# Substitutions in a nanobody directed at WalR

The starting design was a 124-residue nanobody modelled against the transcriptional regulatory protein WalR from Micromonospora, possibly a single domain of it.

Target: MTLSQRPLDLPFTEFKLLVHLANRRGVPQSWQELLRTVWGTTDLLGGRDVVKSAIYRLRSRLASIPGGTNYLRTLRGVGYLMPDLPADQP

Starting nanobody: QVQLVESGGGLVQPGGSLRLSCAASGFTLTSYVMGWFRQDPGKEREFVAALNPSGLIRAYADSVKGRFTISRDNAKNTLYLQMNNPKPEDTAVYYCARGSDLLLDGLGRGVDYWGQGTQVTVSS

Modelled complex:
Amino acid sequence: MTLSQRPLDLPFTEFKLLVHLANRRGVPQSWQELLRTVWGTTDLLGGRDVVKSAIYRLRSRLASIPGGTNYLRTLRGVGYLMPDLPADQP
Amino acid sequence: QVQLVESGGGLVQPGGSLRLSCAASGFTLTSYVMGWFRQDPGKEREFVAALNPSGLIRAYADSVKGRFTISRDNAKNTLYLQMNNPKPEDTAVYYCARGSDLLLDGLGRGVDYWGQGTQVTVSS
């Protein structure tokens, strides 16, 4: 029994962001696509920065678990993705 | 067919505790995002808690954080909501929800199946 099995609690927006990316592993998601699906809008002032900030916060929270720094990639000019990971991944 | 059946609701005093259960059939809980929502008559449903398919990632509404705990028993295919230190404002019908491929929002869009609901009443 280890502390690495403790649940990670996220704000609801970061939870939705993680779940969205995990359901589409290996497929890059643009910030516009994430804004639409996670925030439910295409018309938010500063929407690109809102998504970028949420990704940053989510990445920071994931860094607290083993291997968490490998869960999210930024593809410059394209968007964000969760890579396909070995078995046993969340 | 997919079914979600909530139970465990009732009358509880402030500072007490109550555990809600949601027995799922027709699918395996560990394959979906699962959640709890609640609704007062005449109001929109509001998000309470969610659990991702692995069971390692959770989310809570700010109003219940630190007091409610979402969990599940995979062998029983049952989702739980432990309600500690309930307050009168937690009075509502509580619904179990299965997330579709889309994300759950605060109004329950992205839910593909709902349970029938179980009433929780917190008295003073």

All structures and outcomes were computed, and none was confirmed by experiment. Numbering is sequential along each chain, with no antibody scheme applied.

CDR2 lay along the target's L8–L10 loop, held by backbone hydrogen bonds from L56 and R58. Binder V33, F47, A50, N52, I57 and A59 covered a helical face carrying target F12, F15, L18 and V19, while CDR3 reached target K16, N23 and R24. Each mutant was compared with the parent sequence, the best design at that point.

## 1. D101S, L104A, D105I

In CDR3, D101 had a salt bridge to target R24 and a backbone hydrogen bond to N23, while L104 and D105 grazed target F12 and K16. The mutant ranked worse. Its pose changed: S101 hydrogen-bonded to target D9, I105 brushed F15 and A104 had no stable contact. Losing the salt bridge may have contributed.

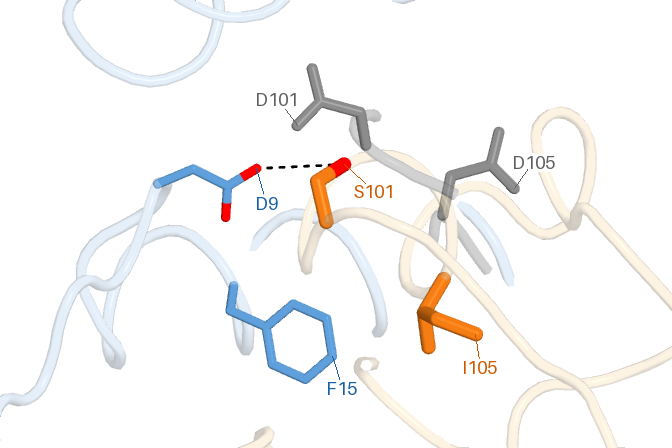
D101S and D105I near target D9 and F15, with the old binder laid onto the new pose (old side chains gray, new ones orange, target residues blue). In every panel, a dashed line is a polar contact in that particular model; only those that persist from model to model count as bonds in the text.

## 2. L104A, D105M, V111I

L104 and D105 lay at the edge of target F12 and K16, and V111, also in CDR3, made no lasting contact. The predicted effect was strongly negative. No reliable pose emerged, and these slight contacts did not explain why.

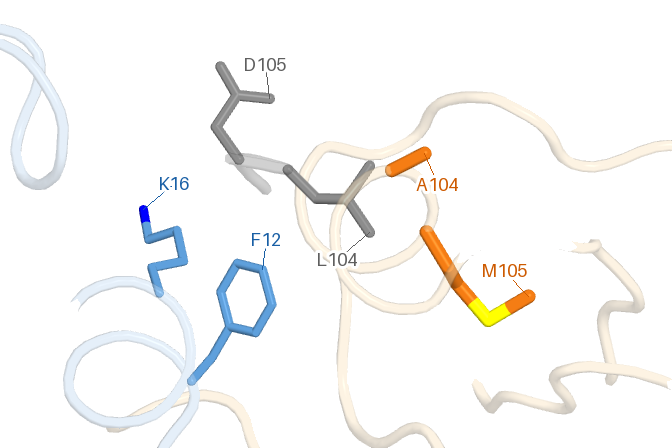
L104A and D105M with target F12 and K16.

## 3. N52Q, S54R, D105Y

In CDR2, N52 rested on target F15 and S54 skimmed P90; D105 was peripheral. This combination ranked far worse. Q52 kept F15, R54 hydrogen-bonded to the backbone of target A87 and Q89, and Y105 remained marginal. The new bonds left the decline unexplained.

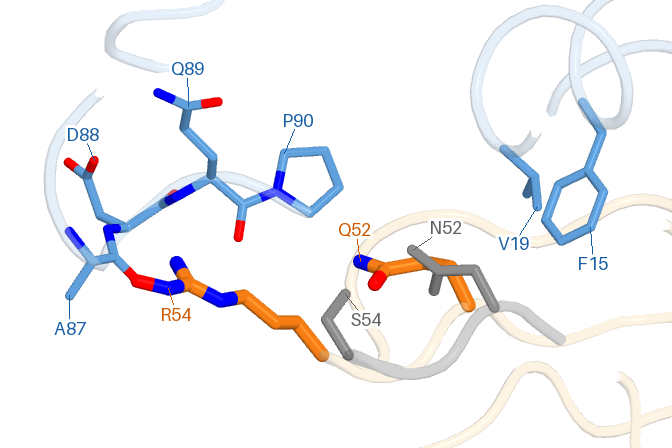
S54R and N52Q with target F15, A87, Q89 and P90.

## 4. L56F, I57F, D105K

L56 offered a backbone hydrogen bond to target L8, I57 packed against target L8, L10, F15 and L18, and D105 grazed F12 and K16. The predicted effect was positive, and this mutant became the parent sequence.

F56 kept the bond and spread over target Q5–L8 and I65. F57 retained the isoleucine's partners and added target L62 and P90. The rings plausibly buried more nonpolar surface, whereas K105 sat near the like charge of target R24. Individual contributions could not be separated.

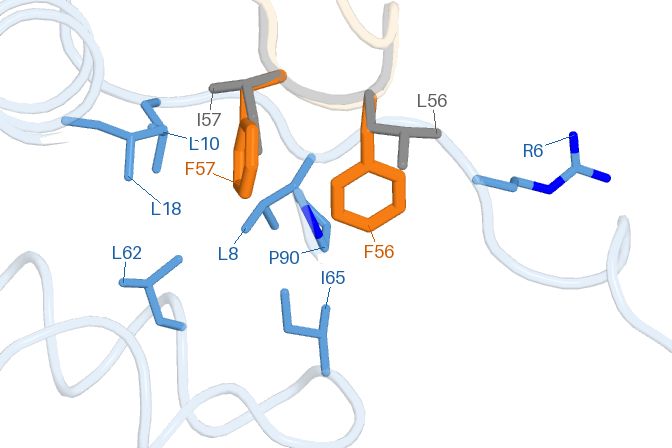
I57F and L56F with target R6, L8, L10, L18, L62, I65 and P90.

## 5. G55H, R58K, G106I

G55 lightly touched target P7, and CDR3's G106 had no steady partner. R58 packed on target P7 and D9, formed a salt bridge with D9 and bonded to the L8 and L10 backbone. Together the substitutions were expected to hurt badly. The pose became uncertain, perhaps because both loops lost a flexible glycine as the arginine changed.

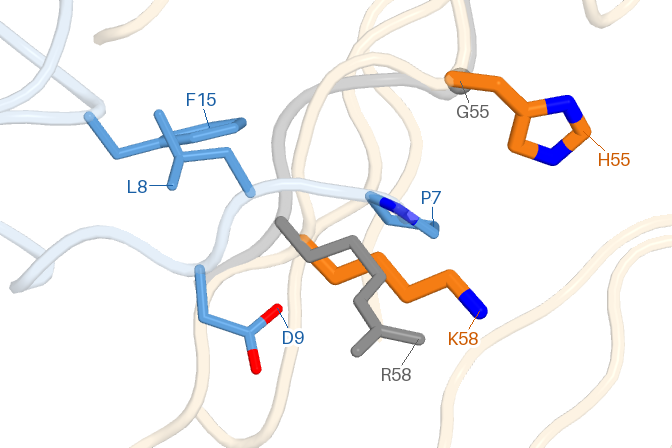
R58K and G55H near target P7, L8 and D9, laid onto the parent's pose.

## 6. R58K

Here the arginine paired with target D9 was replaced alone. The mutant ranked worse. K58 preserved the backbone bonds and P7 packing but lost D9. Positive charge was apparently insufficient without arginine's reach and forked guanidinium group.

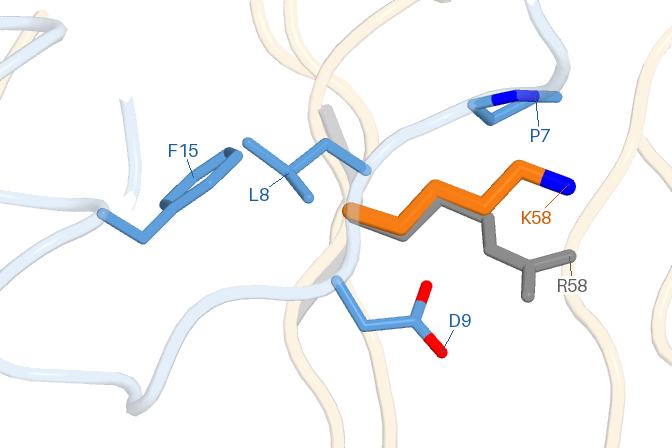
R58K with target P7, L8, D9 and F15.

## 7. F57V, R58H, K105L

F57 occupied the target's hydrophobic patch around L10 and L18, R58 engaged D9, and K105 lay near R24. A large negative effect was predicted, with no dependable pose. Valine would fill less of the patch, and mostly neutral histidine would pair poorly with D9.

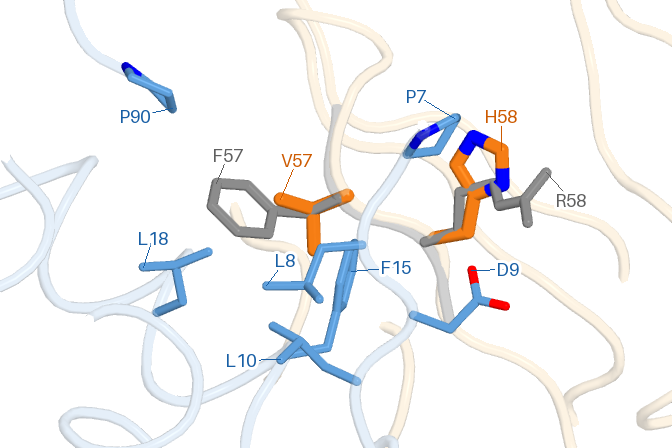
F57V and R58H near target D9, L10, F15 and L18, laid onto the parent's pose.

## 8. F57W, S100D, D101Y

F57 lay in the hydrophobic patch, S100 in CDR3 had no regular contact, and D101 paired with target R24. The result ranked far worse. The binder shifted, placing W57 on target V27 and Y101 against G26, L75, L81 and P83, with hydrogen bonds to D84; D100 stayed free. Tryptophan's bulk or the missing salt bridge may have disfavored the original site.

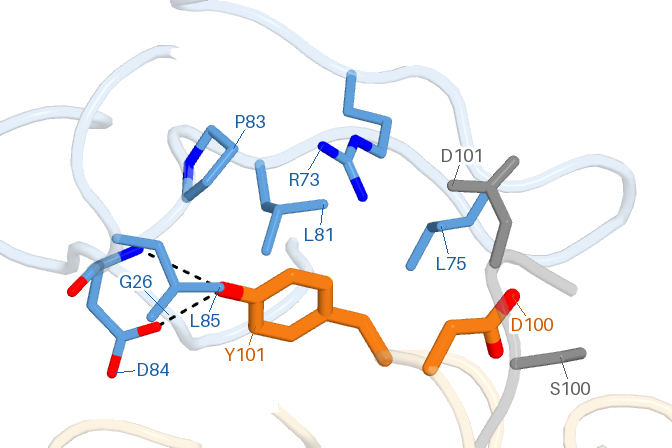
D101Y and S100D with target G26, L75, L81, P83 and D84, the old binder laid onto the new pose.

## 9. K105M

K105 sat close to the positively charged target R24. Changing it to methionine was expected to hurt severely, and the binder could not be placed with confidence. The contacts gave no explanation, since removing a repulsion would ordinarily be favorable. This position may prefer a charged side chain to a hydrophobic one.

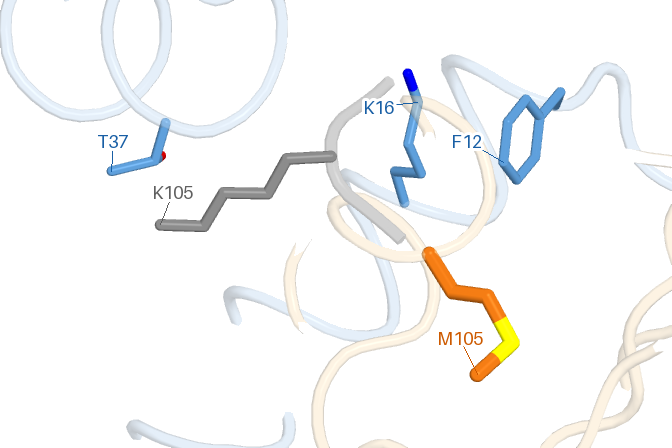
K105M near target F12, K16 and T37, laid onto the parent's pose.

## 10. R58Y, D101R, L104Y

R58 and D101 formed salt bridges with target D9 and R24, and L104 brushed target K16. The predicted effect was large and negative. Y58 kept the backbone bonds, R101 made a backbone hydrogen bond to target N23, and Y104 grazed N23 and R24. Both salt bridges vanished, a likely cause, and binder F56 and Y60 lost target Q5 and D9, respectively.

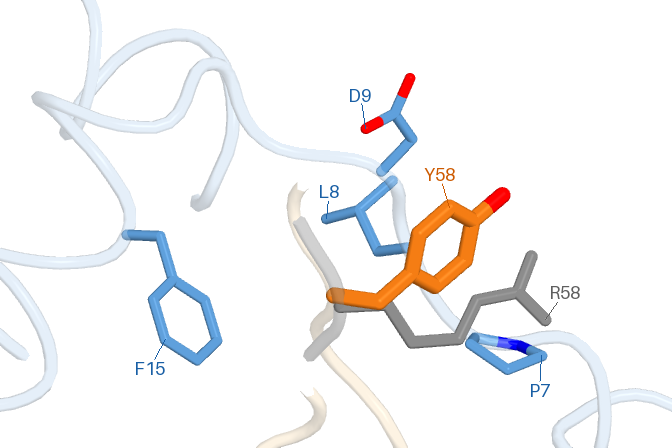
R58Y with target P7, L8, D9 and F15.

## 11. F56S, A59T, K105H

F56 covered target Q5–L8 and I65, A59 lay against target F12 and F15, and K105 neighbored R24. This mutant ranked far below the parent sequence and had no trustworthy pose. Serine could not supply the ring's packing, and threonine may have crowded the two target phenylalanines.

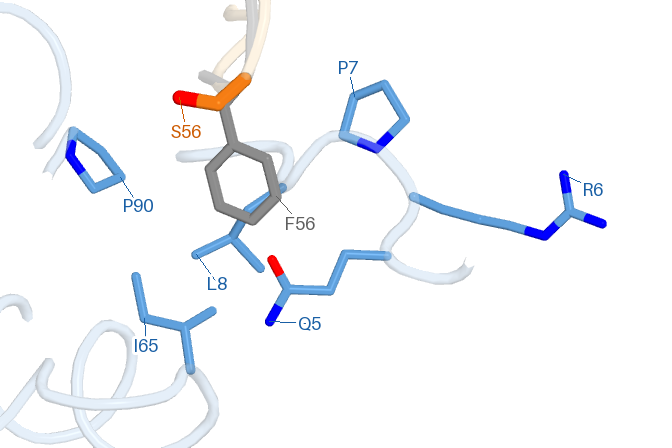
F56S near target Q5–L8, I65 and P90, laid onto the parent's pose.

## 12. L51R, R58L, G106Q

L51 in CDR2 just reached target F15, R58 paired with D9, and G106 had no firm contact. The set was expected to hurt considerably. R51 and Q106 made only glancing contacts. L58 held the backbone bonds but lost D9, while F56 lost its packing on target P7 and L8. The grip on that loop had probably loosened.

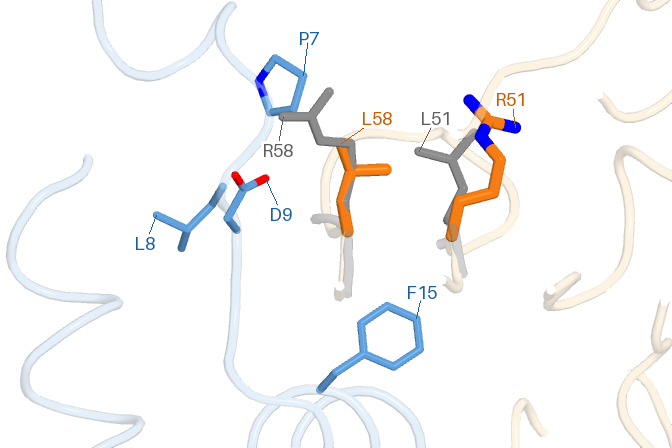
R58L and L51R with target P7, L8, D9 and F15.

## 13. F57W, R58Y, D101Y

F57 filled the hydrophobic patch, and R58 and D101 supplied the salt bridges. The ranking was far worse, and no pose was convincing. Larger aromatic groups apparently could not make up for two lost charge pairs.

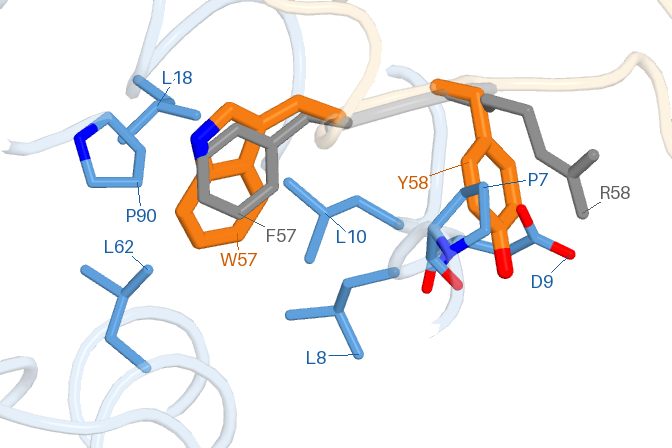
F57W and R58Y near target D9, L10, L18 and L62, laid onto the parent's pose.

## 14. R58Y

Only R58, the partner of target D9, was changed. The predicted effect was sharply negative. Y58 retained the backbone bonds and packing on target P7 and D9, but the salt bridge was gone and F57 lost target P90. As with lysine, the result pointed to the arginine–aspartate pair.

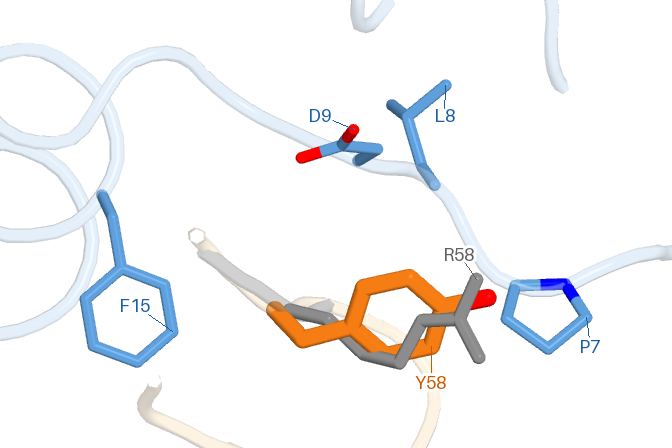
R58Y with target P7, L8, D9 and F15.

## 15. S100D

S100 in CDR3 had no persistent contact with the target. Aspartate there was expected to help, and it was carried forward into the parent sequence. D100 only grazed target N23, but L104 now packed on target K16, H20 and V38. The benefit may have been indirect, through a better-seated CDR3.

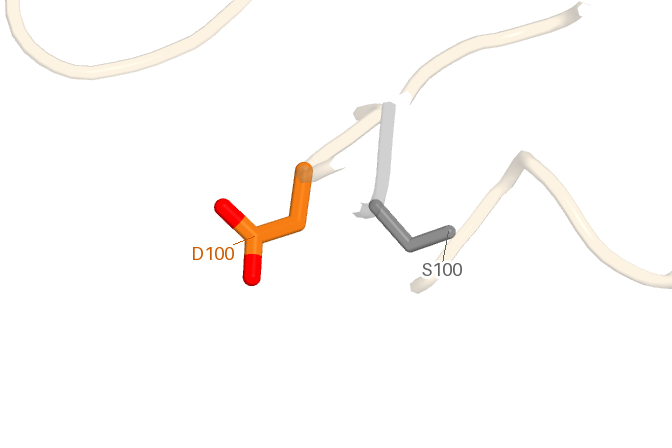
S100D, with no target residue close enough to be drawn.

## 16. L29F, L51I, N52Y

L29 in CDR1 made no steady contact, L51 brushed target F15, and N52 packed against it. The mutant ranked better and became the parent sequence.

Y52 lay across target L18, V19 and A22 and hydrogen-bonded to R25, a suitable setting for a ring with a polar tip. F29 and I51 gained no contacts, and L104 lost target V38. Tyrosine was thus the likeliest contributor, although it was not tested alone.

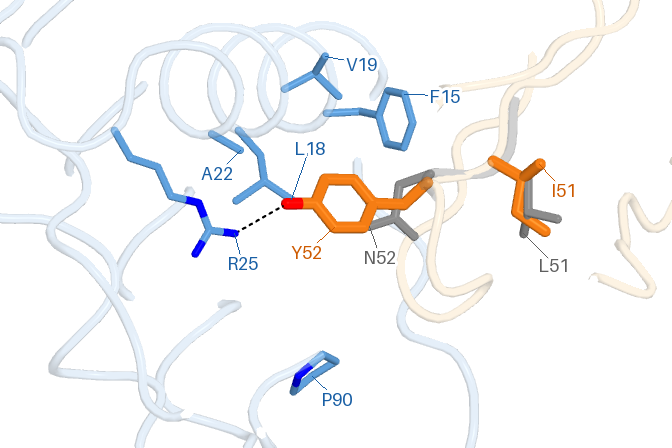
N52Y and L51I with target F15, L18, V19, A22 and R25.

## 17. G55V

G55 in CDR2 made only a faint contact with target P7. Valine ranked far worse and left the pose unresolved. The loop may need a backbone shape or tight clearance that suits glycine, consistent with the earlier G55H mutant.

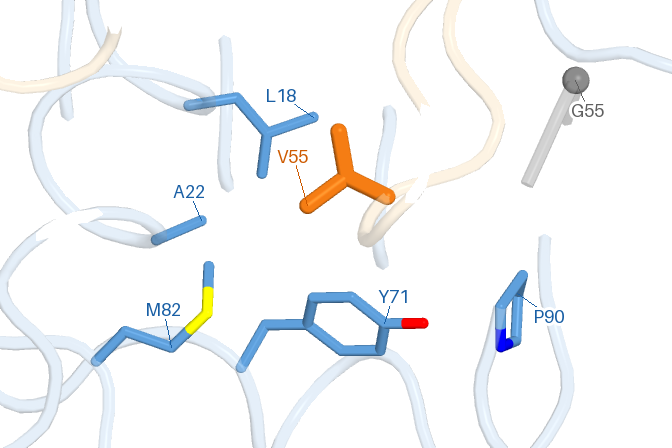
G55V near target L18, A22, Y71, M82 and P90, laid onto the parent's pose.

## 18. I51L, F56L, F57I

I51 grazed target F15. F56 packed on target R6–L8, I65 and P90, and F57 on L8, L10, F15, L18, L62 and Y71. Restoring the starting residues had a negative predicted effect. L51 still grazed F15, L56 kept just its backbone bond, and I57 picked up target I65 but lost L8, L62 and Y71. This supported a role for the two rings together.

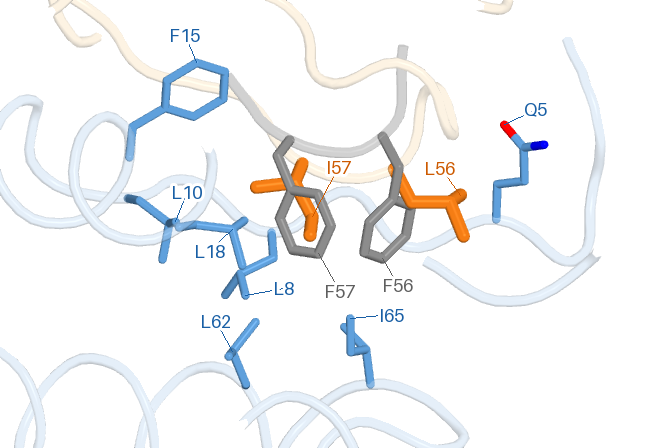
F57I and F56L with target L8, L10, F15, L18, L62 and I65.

## What the predictions favor

Mutant 16 was the best overall, carrying L29F, L51I, N52Y, L56F, I57F, S100D and D105K. It ranked far better than the start and had a confidently predicted interface.

Final nanobody: QVQLVESGGGLVQPGGSLRLSCAASGFTFTSYVMGWFRQDPGKEREFVAAIYPSGFFRAYADSVKGRFTISRDNAKNTLYLQMNNPKPEDTAVYYCARGDDLLLKGLGRGVDYWGQGTQVTVSS

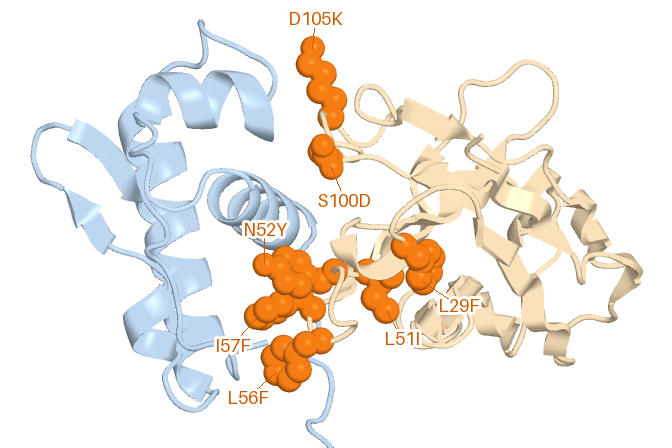
The final complex, with the target pale blue, the binder pale orange and side chains that differ from the start as orange spheres.

The predictions favored a binder anchored by CDR2, with backbone bonds to target L8 and L10 and arginine at position 58 paired with target D9. They preferred phenylalanines at 56 and 57 over the target's loop and hydrophobic patch, and tyrosine at 52 reaching target R25, although these gains came in combinations. Binder V33, F47, A50 and A59 provided nonpolar cover for target F12, F15 and V19. In CDR3, the favored design had aspartate at 100 and kept D101 opposite target R24.

The clearest changes to avoid were replacing R58, even with lysine, and introducing valine at 55 or methionine at 105. Replacing D101 or putting valine or tryptophan at 57 also ranked worse, but these were tested only alongside other substitutions.